The target was the probable glycine cleavage system H protein 2 from Sulfurisphaera tokodaii. The binder was a 67-residue minibinder.

Target sequence: MANVSNCEIPENLLYFIEGKNTVWAKQEAPDVIVVGITDIAQTMAGKVVKVRLKKKGTKVERGKPVATMESGKWAGPVPAPASGEIIDVNPDVEKNPVLVNQDPYGKGWLVKMKVNNPEELKQLVTGSAAVSKLTELINSEKLQCKRL

Starting binder sequence: MEKYYILLSKDENGYYYLYLISSDKKKIIKGKVKSKEDLKELFEMLKETKNLSEETIKNFEYQLEML

Predicted structure:
């Protein structure tokens, strides 16, 4: 577990990074991932007041939304890190959106996906490369992470 | 009921922006998306969490068409 400016960056996750929009994927099987937002993203968003998840069975292309979130200052999509089908959703996070802020890598998970082509996951960033890229974002934003 | 003004725009990189601004301008919610379809989805969620007037909804639809 890397920690930069109080921002936790698990080195064993895959990361989809589009500017400030940072999404983690945890591989549970060759073609199954769990998806959520990073400690960096939840800090930048502020307190999340609404999460709207795509429904189980929805087919989503890489970069298209698996969820939409609203905080007091921001609203936006959570992009799919790979193309696939949503096979499970987290009902707790819709009932209690602040879980995204409190436990972004655990109870704040959003959806599980069955990916169409597991080779697509190799386009994601992981390990020391992910820590380096996310550190650049932390530094450019002068970010100090905080959990609610 | 708090009234909101909405502003939509598109930048030179193809990103779409949504600003939802309270009438006193003290509350601003900013959204950034990559397509008009995503912009519509974002607005649908905001309609659920904000009590938006018919005028604001029609203004969104008008501005979206003009993008």

The site on the target combined strand residues (E18, K50, R52, T68, E70, S71 and A75 to P77) with loop residues (K54, G63 to P65 and G72 to W74). The starting binder met it with its third strand, the following loop and its first helix. All structures, and every gain, loss or neutral effect described here, were computed rather than measured. Each variant was built on, and compared with, the incumbent, the best design up to that point.

## Variant 1: positions 41, 42 and 48

E41D, L42A and E48N greatly reduced predicted binding. In the binder's first helix, E41 had formed a salt bridge with target K54, L42 had rested on target A75 and G76, and E48 had paired with target K50 and R52. The variant had no reliable pose. Shorter reach, lost nonpolar surface and lost charge could each have contributed.

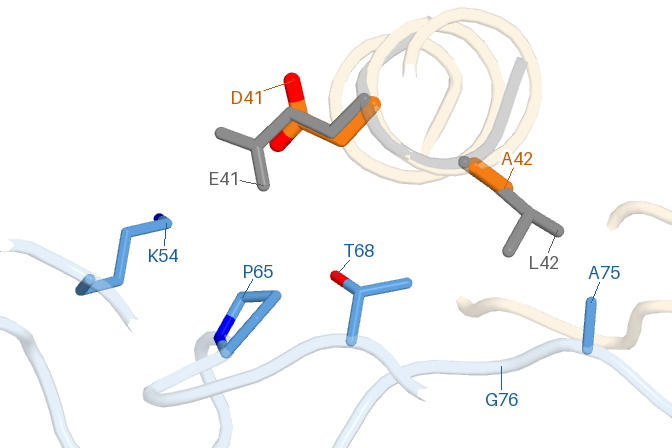
E41D and L42A overlaid on the incumbent's pose near target K54, A75 and G76, with old side chains gray, new ones orange and target residues blue. These views use one predicted model apiece and draw its polar contacts as dashes; the text goes by what most predictions agree on, which may be fewer bonds.

## Variant 2: positions 30 and 35

K30H with S35K was predicted to destabilize the complex severely. Binder K30, in the third strand, had made backbone hydrogen bonds with target K73 and A75, while loop residue S35 only grazed target K64. No dependable pose emerged. Histidine can make the same backbone bonds, so the old contacts did not readily explain the loss.

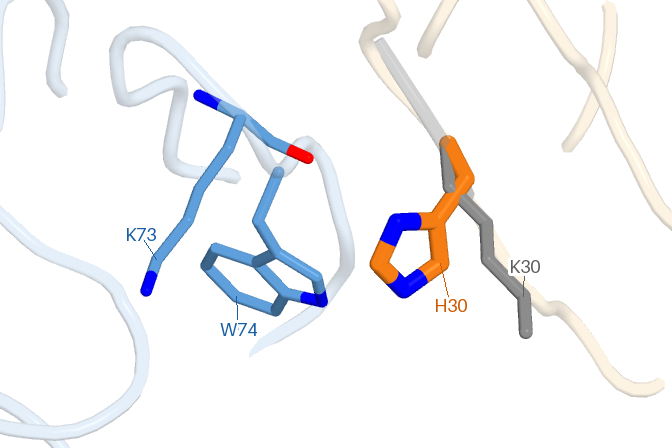
K30H beside target K73 and W74.

## Variant 3: positions 50 and 57

Predicted binding was improved by K50N and I57V, and this variant became the incumbent. Binder position 50, in the first helix, exchanged a salt bridge with target E70 for a hydrogen bond to it. Binder L46 gained contact with target A75, and binder T49 lost its packing against target K50. A neutral amide may have suited an acid surrounded by lysines, although I57V, in the second helix and off the interface, could also have helped.

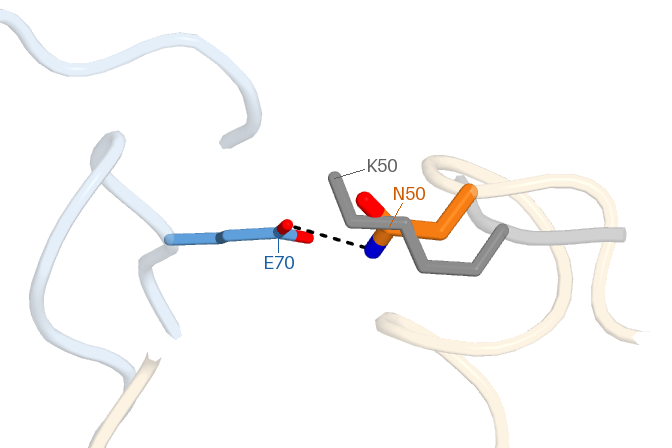
K50N beside target E70.

## Variant 4: positions 29 and 48

I29N and E48D were predicted to be highly damaging. Binder I29, in the third strand, had lain against target K73, W74 and A75, and binder E48 had bridged to target K50 in this incumbent. The variant could not be placed with confidence. Asparagine probably suited that packing role poorly, and aspartate may have been too short for the salt bridge.

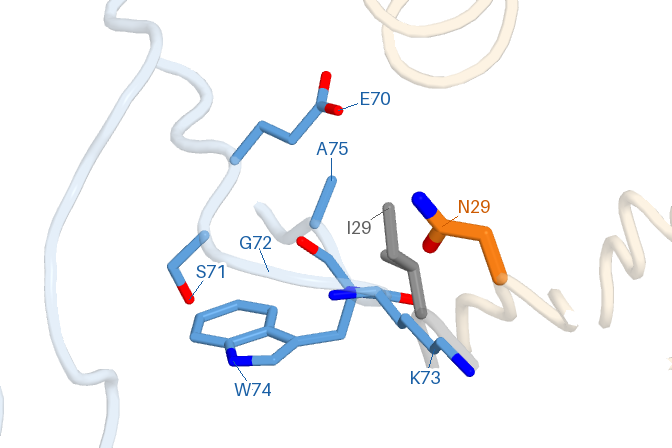
I29N near target K73, W74 and A75.

## Variant 5: positions 42 and 45

With L42F and M45L, predicted binding fell sharply. Binder L42 had covered target A75 and G76, while M45 had spread across target K50, R52, T68, M69 and E70. No trustworthy pose remained. Both replacements were still hydrophobic, which pointed to shape, perhaps an aromatic ring too large for this close approach.

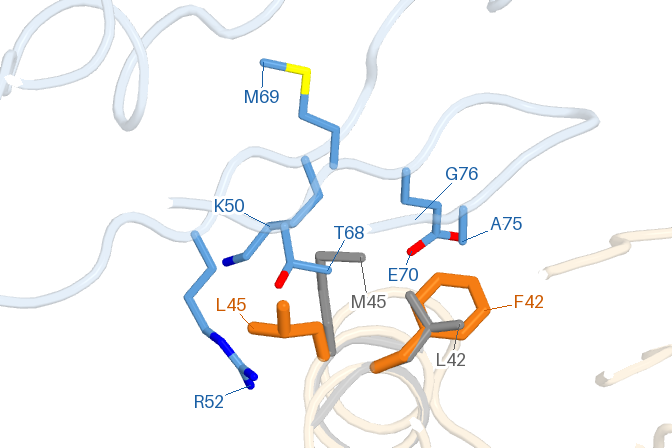
M45L and L42F overlaid on the incumbent's pose near target K50, R52, T68, A75 and G76.

## Variant 6: positions 32 and 46

K32R and L46Y were predicted to destabilize the complex strongly. Binder strand residue K32 had only brushed target A75 and P77, whereas helix residue L46 had sat against target E70 and A75. The binding mode became uncertain. Crowding by tyrosine was a plausible cause, though the arginine was not tested separately.

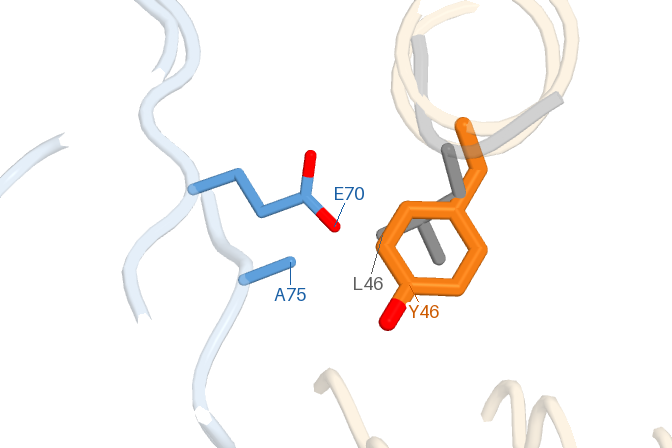
L46Y beside target E70 and A75.

## Variant 7: positions 6, 42 and 45

I6V, L42V and M45V were together predicted to be advantageous, and all three were carried forward. Binder V42 kept the contacts with target A75 and G76. V45 retained target K50, R52 and T68 but no longer reached M69 or E70. Position 6, in the binder's first strand, had no persistent target contact either way. Compact nonpolar side chains may have let the helix seat better, but no single replacement could be credited.

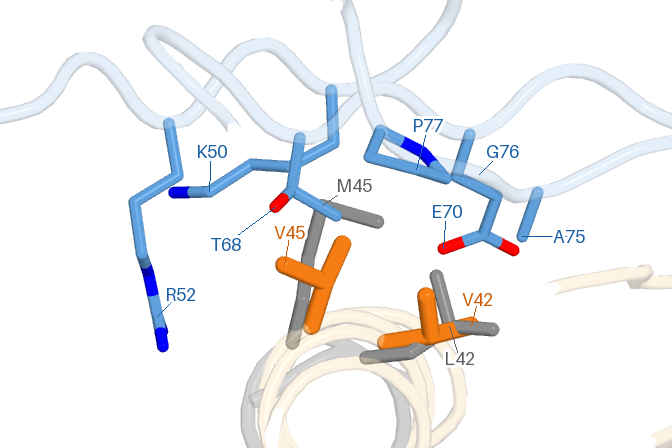
M45V and L42V near target K50, R52, T68, A75 and G76.

## Variant 8: positions 38 and 44

D38E and E44D were predicted to stabilize the complex, giving a new incumbent. In the binder's first helix, residue 38 leaned on target P65 before and after, and residue 44 remained at the fringe of target R52. Glutamate's extra methylene might have fitted the proline ring better, but the unchanged contacts left the gain unexplained.

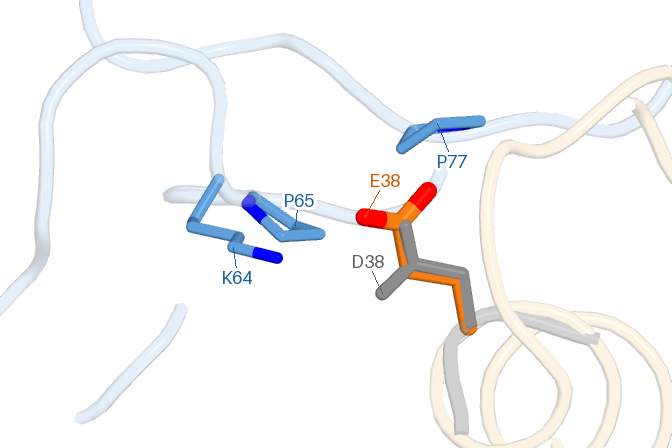
D38E near target K64, P65 and P77.

## Variant 9: positions 56 and 65

Predicted binding was essentially unchanged by T56V and E65S. Both positions lay in the binder's second helix, and neither the old nor the new residues touched the target consistently. The incumbent was retained.

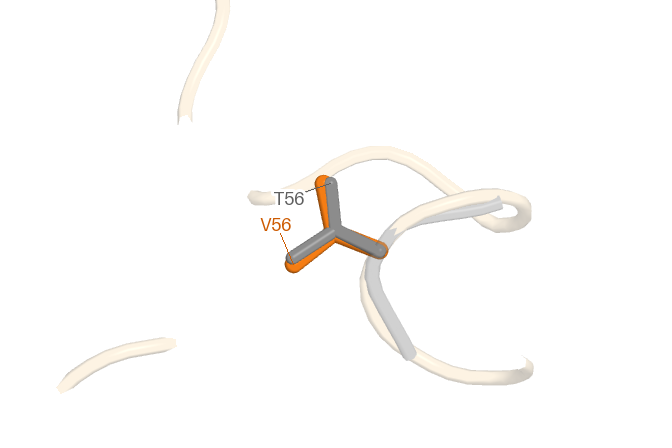
T56V, with no target residue close enough to be drawn.

## Variant 10: positions 12, 47 and 56

E12K, K47V and T56V were predicted to be tolerated, without displacing the incumbent. These binder positions, in a loop, the first helix and the second helix respectively, made no lasting target contact before or after, which probably explained why even a charge reversal passed. Binder I29 picked up contact with target A75, to no evident benefit.

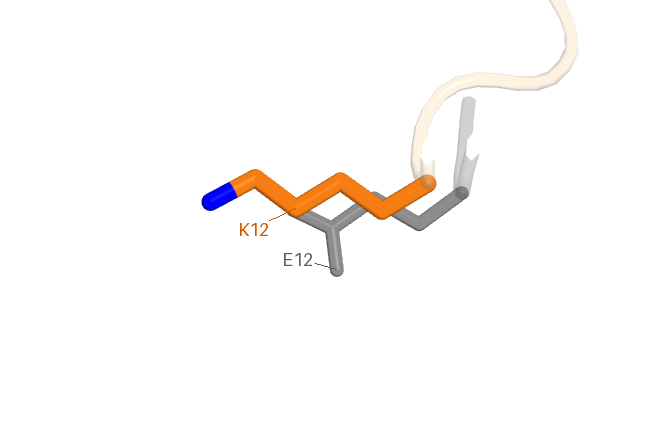
E12K, with no target residue near enough to be shown.

## Variant 11: positions 38 and 46

E38D and L46V reduced predicted binding. Binder D38 still touched target P65, but V46 kept only target E70 and lost A75. Binder I29 also lost its packing against target K73, and binder T49 against target K50. Valine seemed too short to span both of leucine's partners, although the return to aspartate at 38 may have shared the blame.

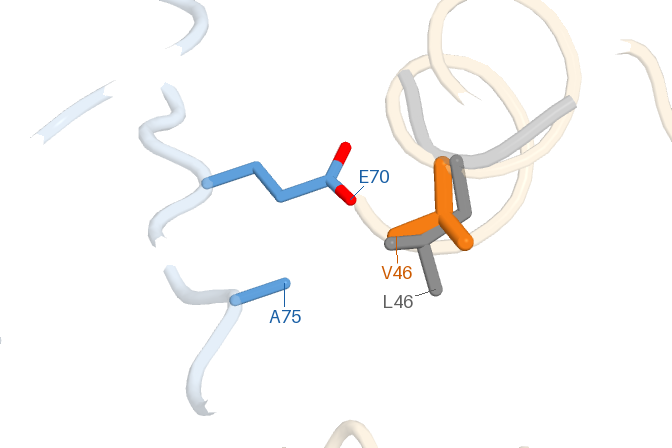
L46V beside target E70 and A75.

## Variant 12: positions 31 and 48

G31Q with E48K was predicted to be severely damaging. Binder G31, in the third strand, had just skimmed target A75, and binder E48 had formed salt bridges with target K50 and R52. No convincing pose was found. Lysine would be expected to repel both former partners, while glutamine added bulk where there had been no side chain.

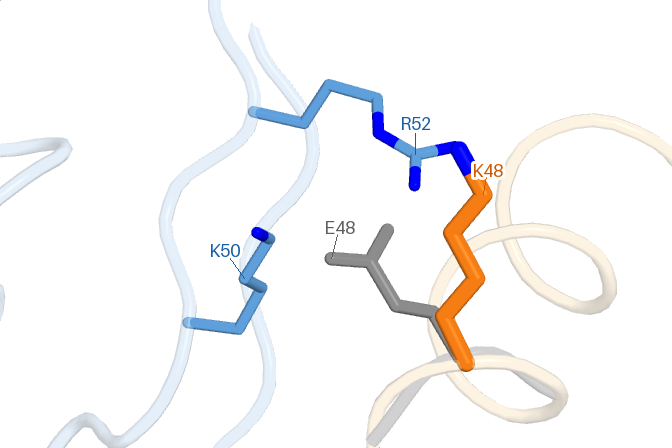
E48K overlaid on the incumbent's pose beside target K50 and R52.

## Variant 13: positions 38, 46 and 49

A large drop in predicted binding followed E38R, L46G and T49D. Binder E38 had contacted target P65, L46 had spanned target E70 and A75, and T49 had nestled against target K50 and E70, hydrogen bonding to the latter. The variant had no well-defined pose. Glycine removed a packing group and probably weakened the helix, while either new charge could have been repelled, aspartate by target E70 and arginine by target K64.

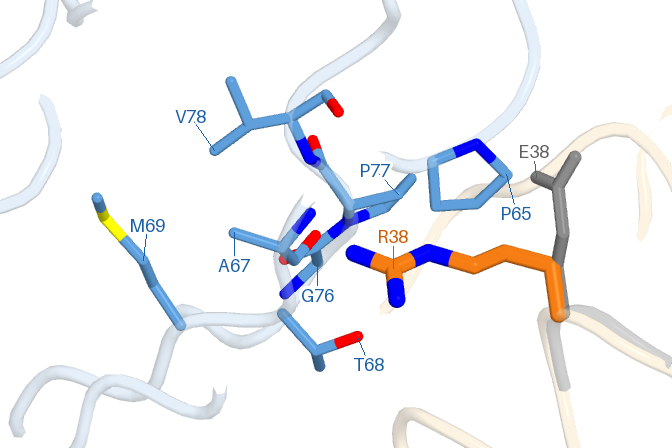
E38R overlaid on the incumbent's pose near target P65, T68 and P77.

## Variant 14: positions 31 and 48

G31K and E48R were predicted to destabilize the complex greatly. As in variant 12, a long side chain replaced the binder glycine near target A75, and a positive charge replaced the acid paired with target K50 and R52. The pose was again unreliable. Because both variants altered both positions, crowding and repulsion could not be separated.

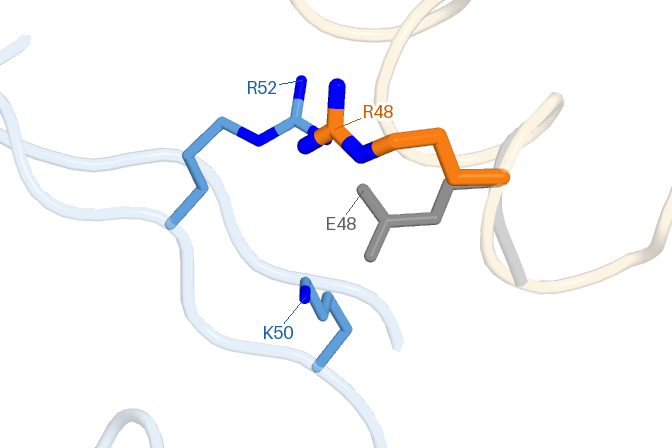
E48R overlaid on the incumbent's pose beside target K50 and R52.

## Variant 15: positions 33, 41 and 42

Predicted binding was much reduced by V33T, E41H and V42S. Binder strand residue V33 had rested on target P77, E41 had paired with target K54, and V42 had covered target A75 and G76. No secure placement was obtained. Putting hydroxyls into two nonpolar contacts while removing a salt bridge probably weakened several supports at once.

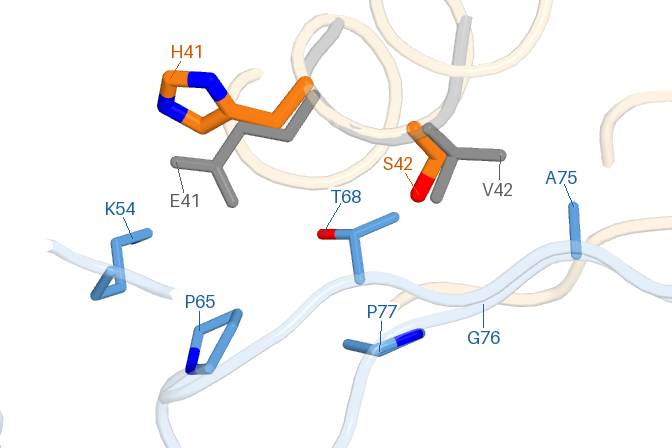
V42S and E41H overlaid on the incumbent's pose near target K54, A75, G76 and P77.

## Variant 16: positions 19 and 61

Y19K and E61N left predicted binding about the same, and the incumbent stayed. Binder position 19, in the second strand, and position 61, in the second helix, had no regular target contact in either design, consistent with their tolerance of quite different chemistry.

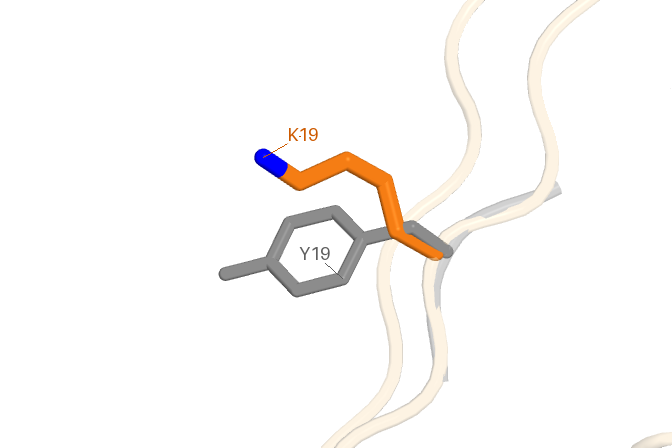
Y19K, with no target residue close enough to appear.

## Variant 17: positions 28, 34 and 50

I28V, K34T and N50M were predicted to be very damaging. Binder loop residue K34 had formed a salt bridge with target E18 and a hydrogen bond to the backbone of target G63; T34 instead hydrogen bonded to target K64. Binder M50 lost the hydrogen bond to target E70, and binder T49 lost its packing there. Binder strand position 28 stayed marginal to target G72 and K73.

New contacts appeared, with binder I29 touching target G72, binder E38 bridging to target K64 and binder E48 lying against target K50. They apparently could not offset the lost polar anchors.

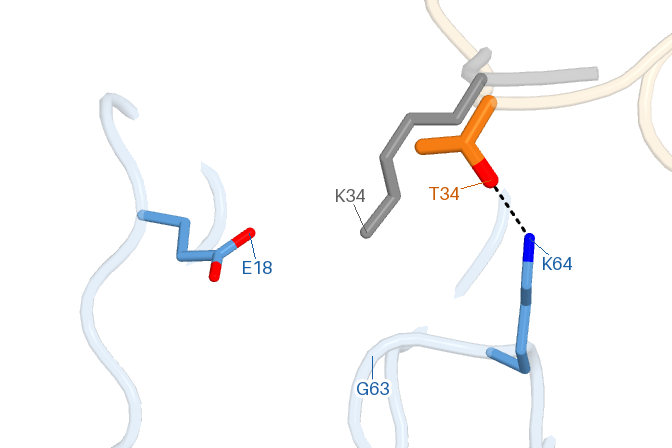
K34T near target E18, G63 and K64.

## Variant 18: positions 30, 48 and 50

K30L, E48F and N50Y lowered predicted binding by a wide margin. Binder K30 had made backbone bonds with target K73 and A75, E48 had paired with target K50 and R52, and N50 had hydrogen bonded to target E70. No credible pose resulted. Phenylalanine could not form the salt bridges, and tyrosine was probably a bulky substitute for the small amide.

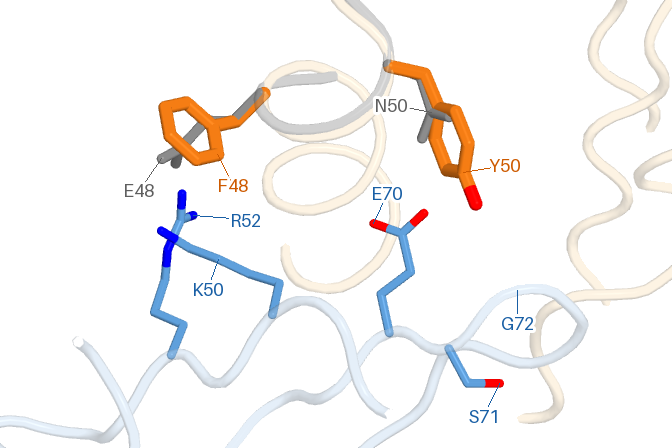
E48F and N50Y overlaid on the incumbent's pose near target K50, R52 and E70.

## The resulting design and what the target favored

Variant 8 was the best design overall, carrying I6V, D38E, L42V, E44D, M45V, K50N and I57V. Its predicted binding was greatly improved over the start, and its interface was modelled with confidence.

Final binder sequence: MEKYYVLLSKDENGYYYLYLISSDKKKIIKGKVKSKEELKEVFDVLKETNNLSEETVKNFEYQLEML

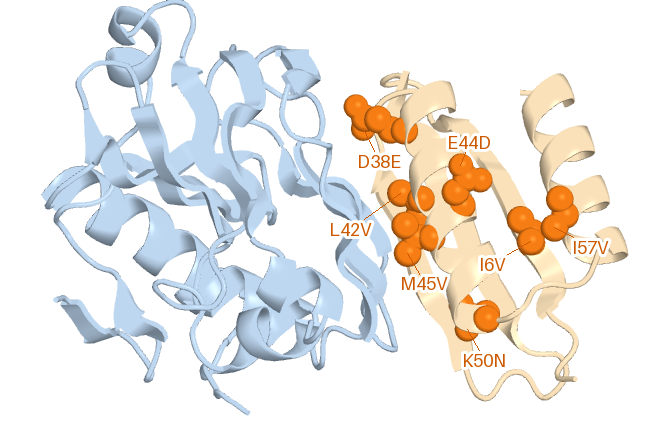
The whole final complex, with the target pale blue, the binder pale orange and side chains that differ from the start as orange spheres.

The predictions favored a binder strand whose backbone at 30 paired with target K73 and A75, flanked by nonpolar I29 against target K73 and W74 and V33 against target P77. On the binder helix, they favored modest aliphatic side chains: valine at 42 over target A75 and G76, valine at 45 against target K50, R52 and T68, and the longer leucine at 46 reaching target E70 and A75.

Around this core, the favored binder had lysine at 34 for target E18 and G63, and glutamates at 38 for target P65, at 41 for target K54 and at 48 for target K50 and R52. Small neutral hydrogen-bonding residues, T49 and N50, addressed target E70.

The predictions argued against giving up the binder glutamates at 41 or 48, or placing aromatics at 42, 46 or 50, polar groups at 29, 33 or 42, or long side chains at 31. These warnings were inferences, since every variant combined replacements. Binder positions away from the interface appeared to allow much more freedom.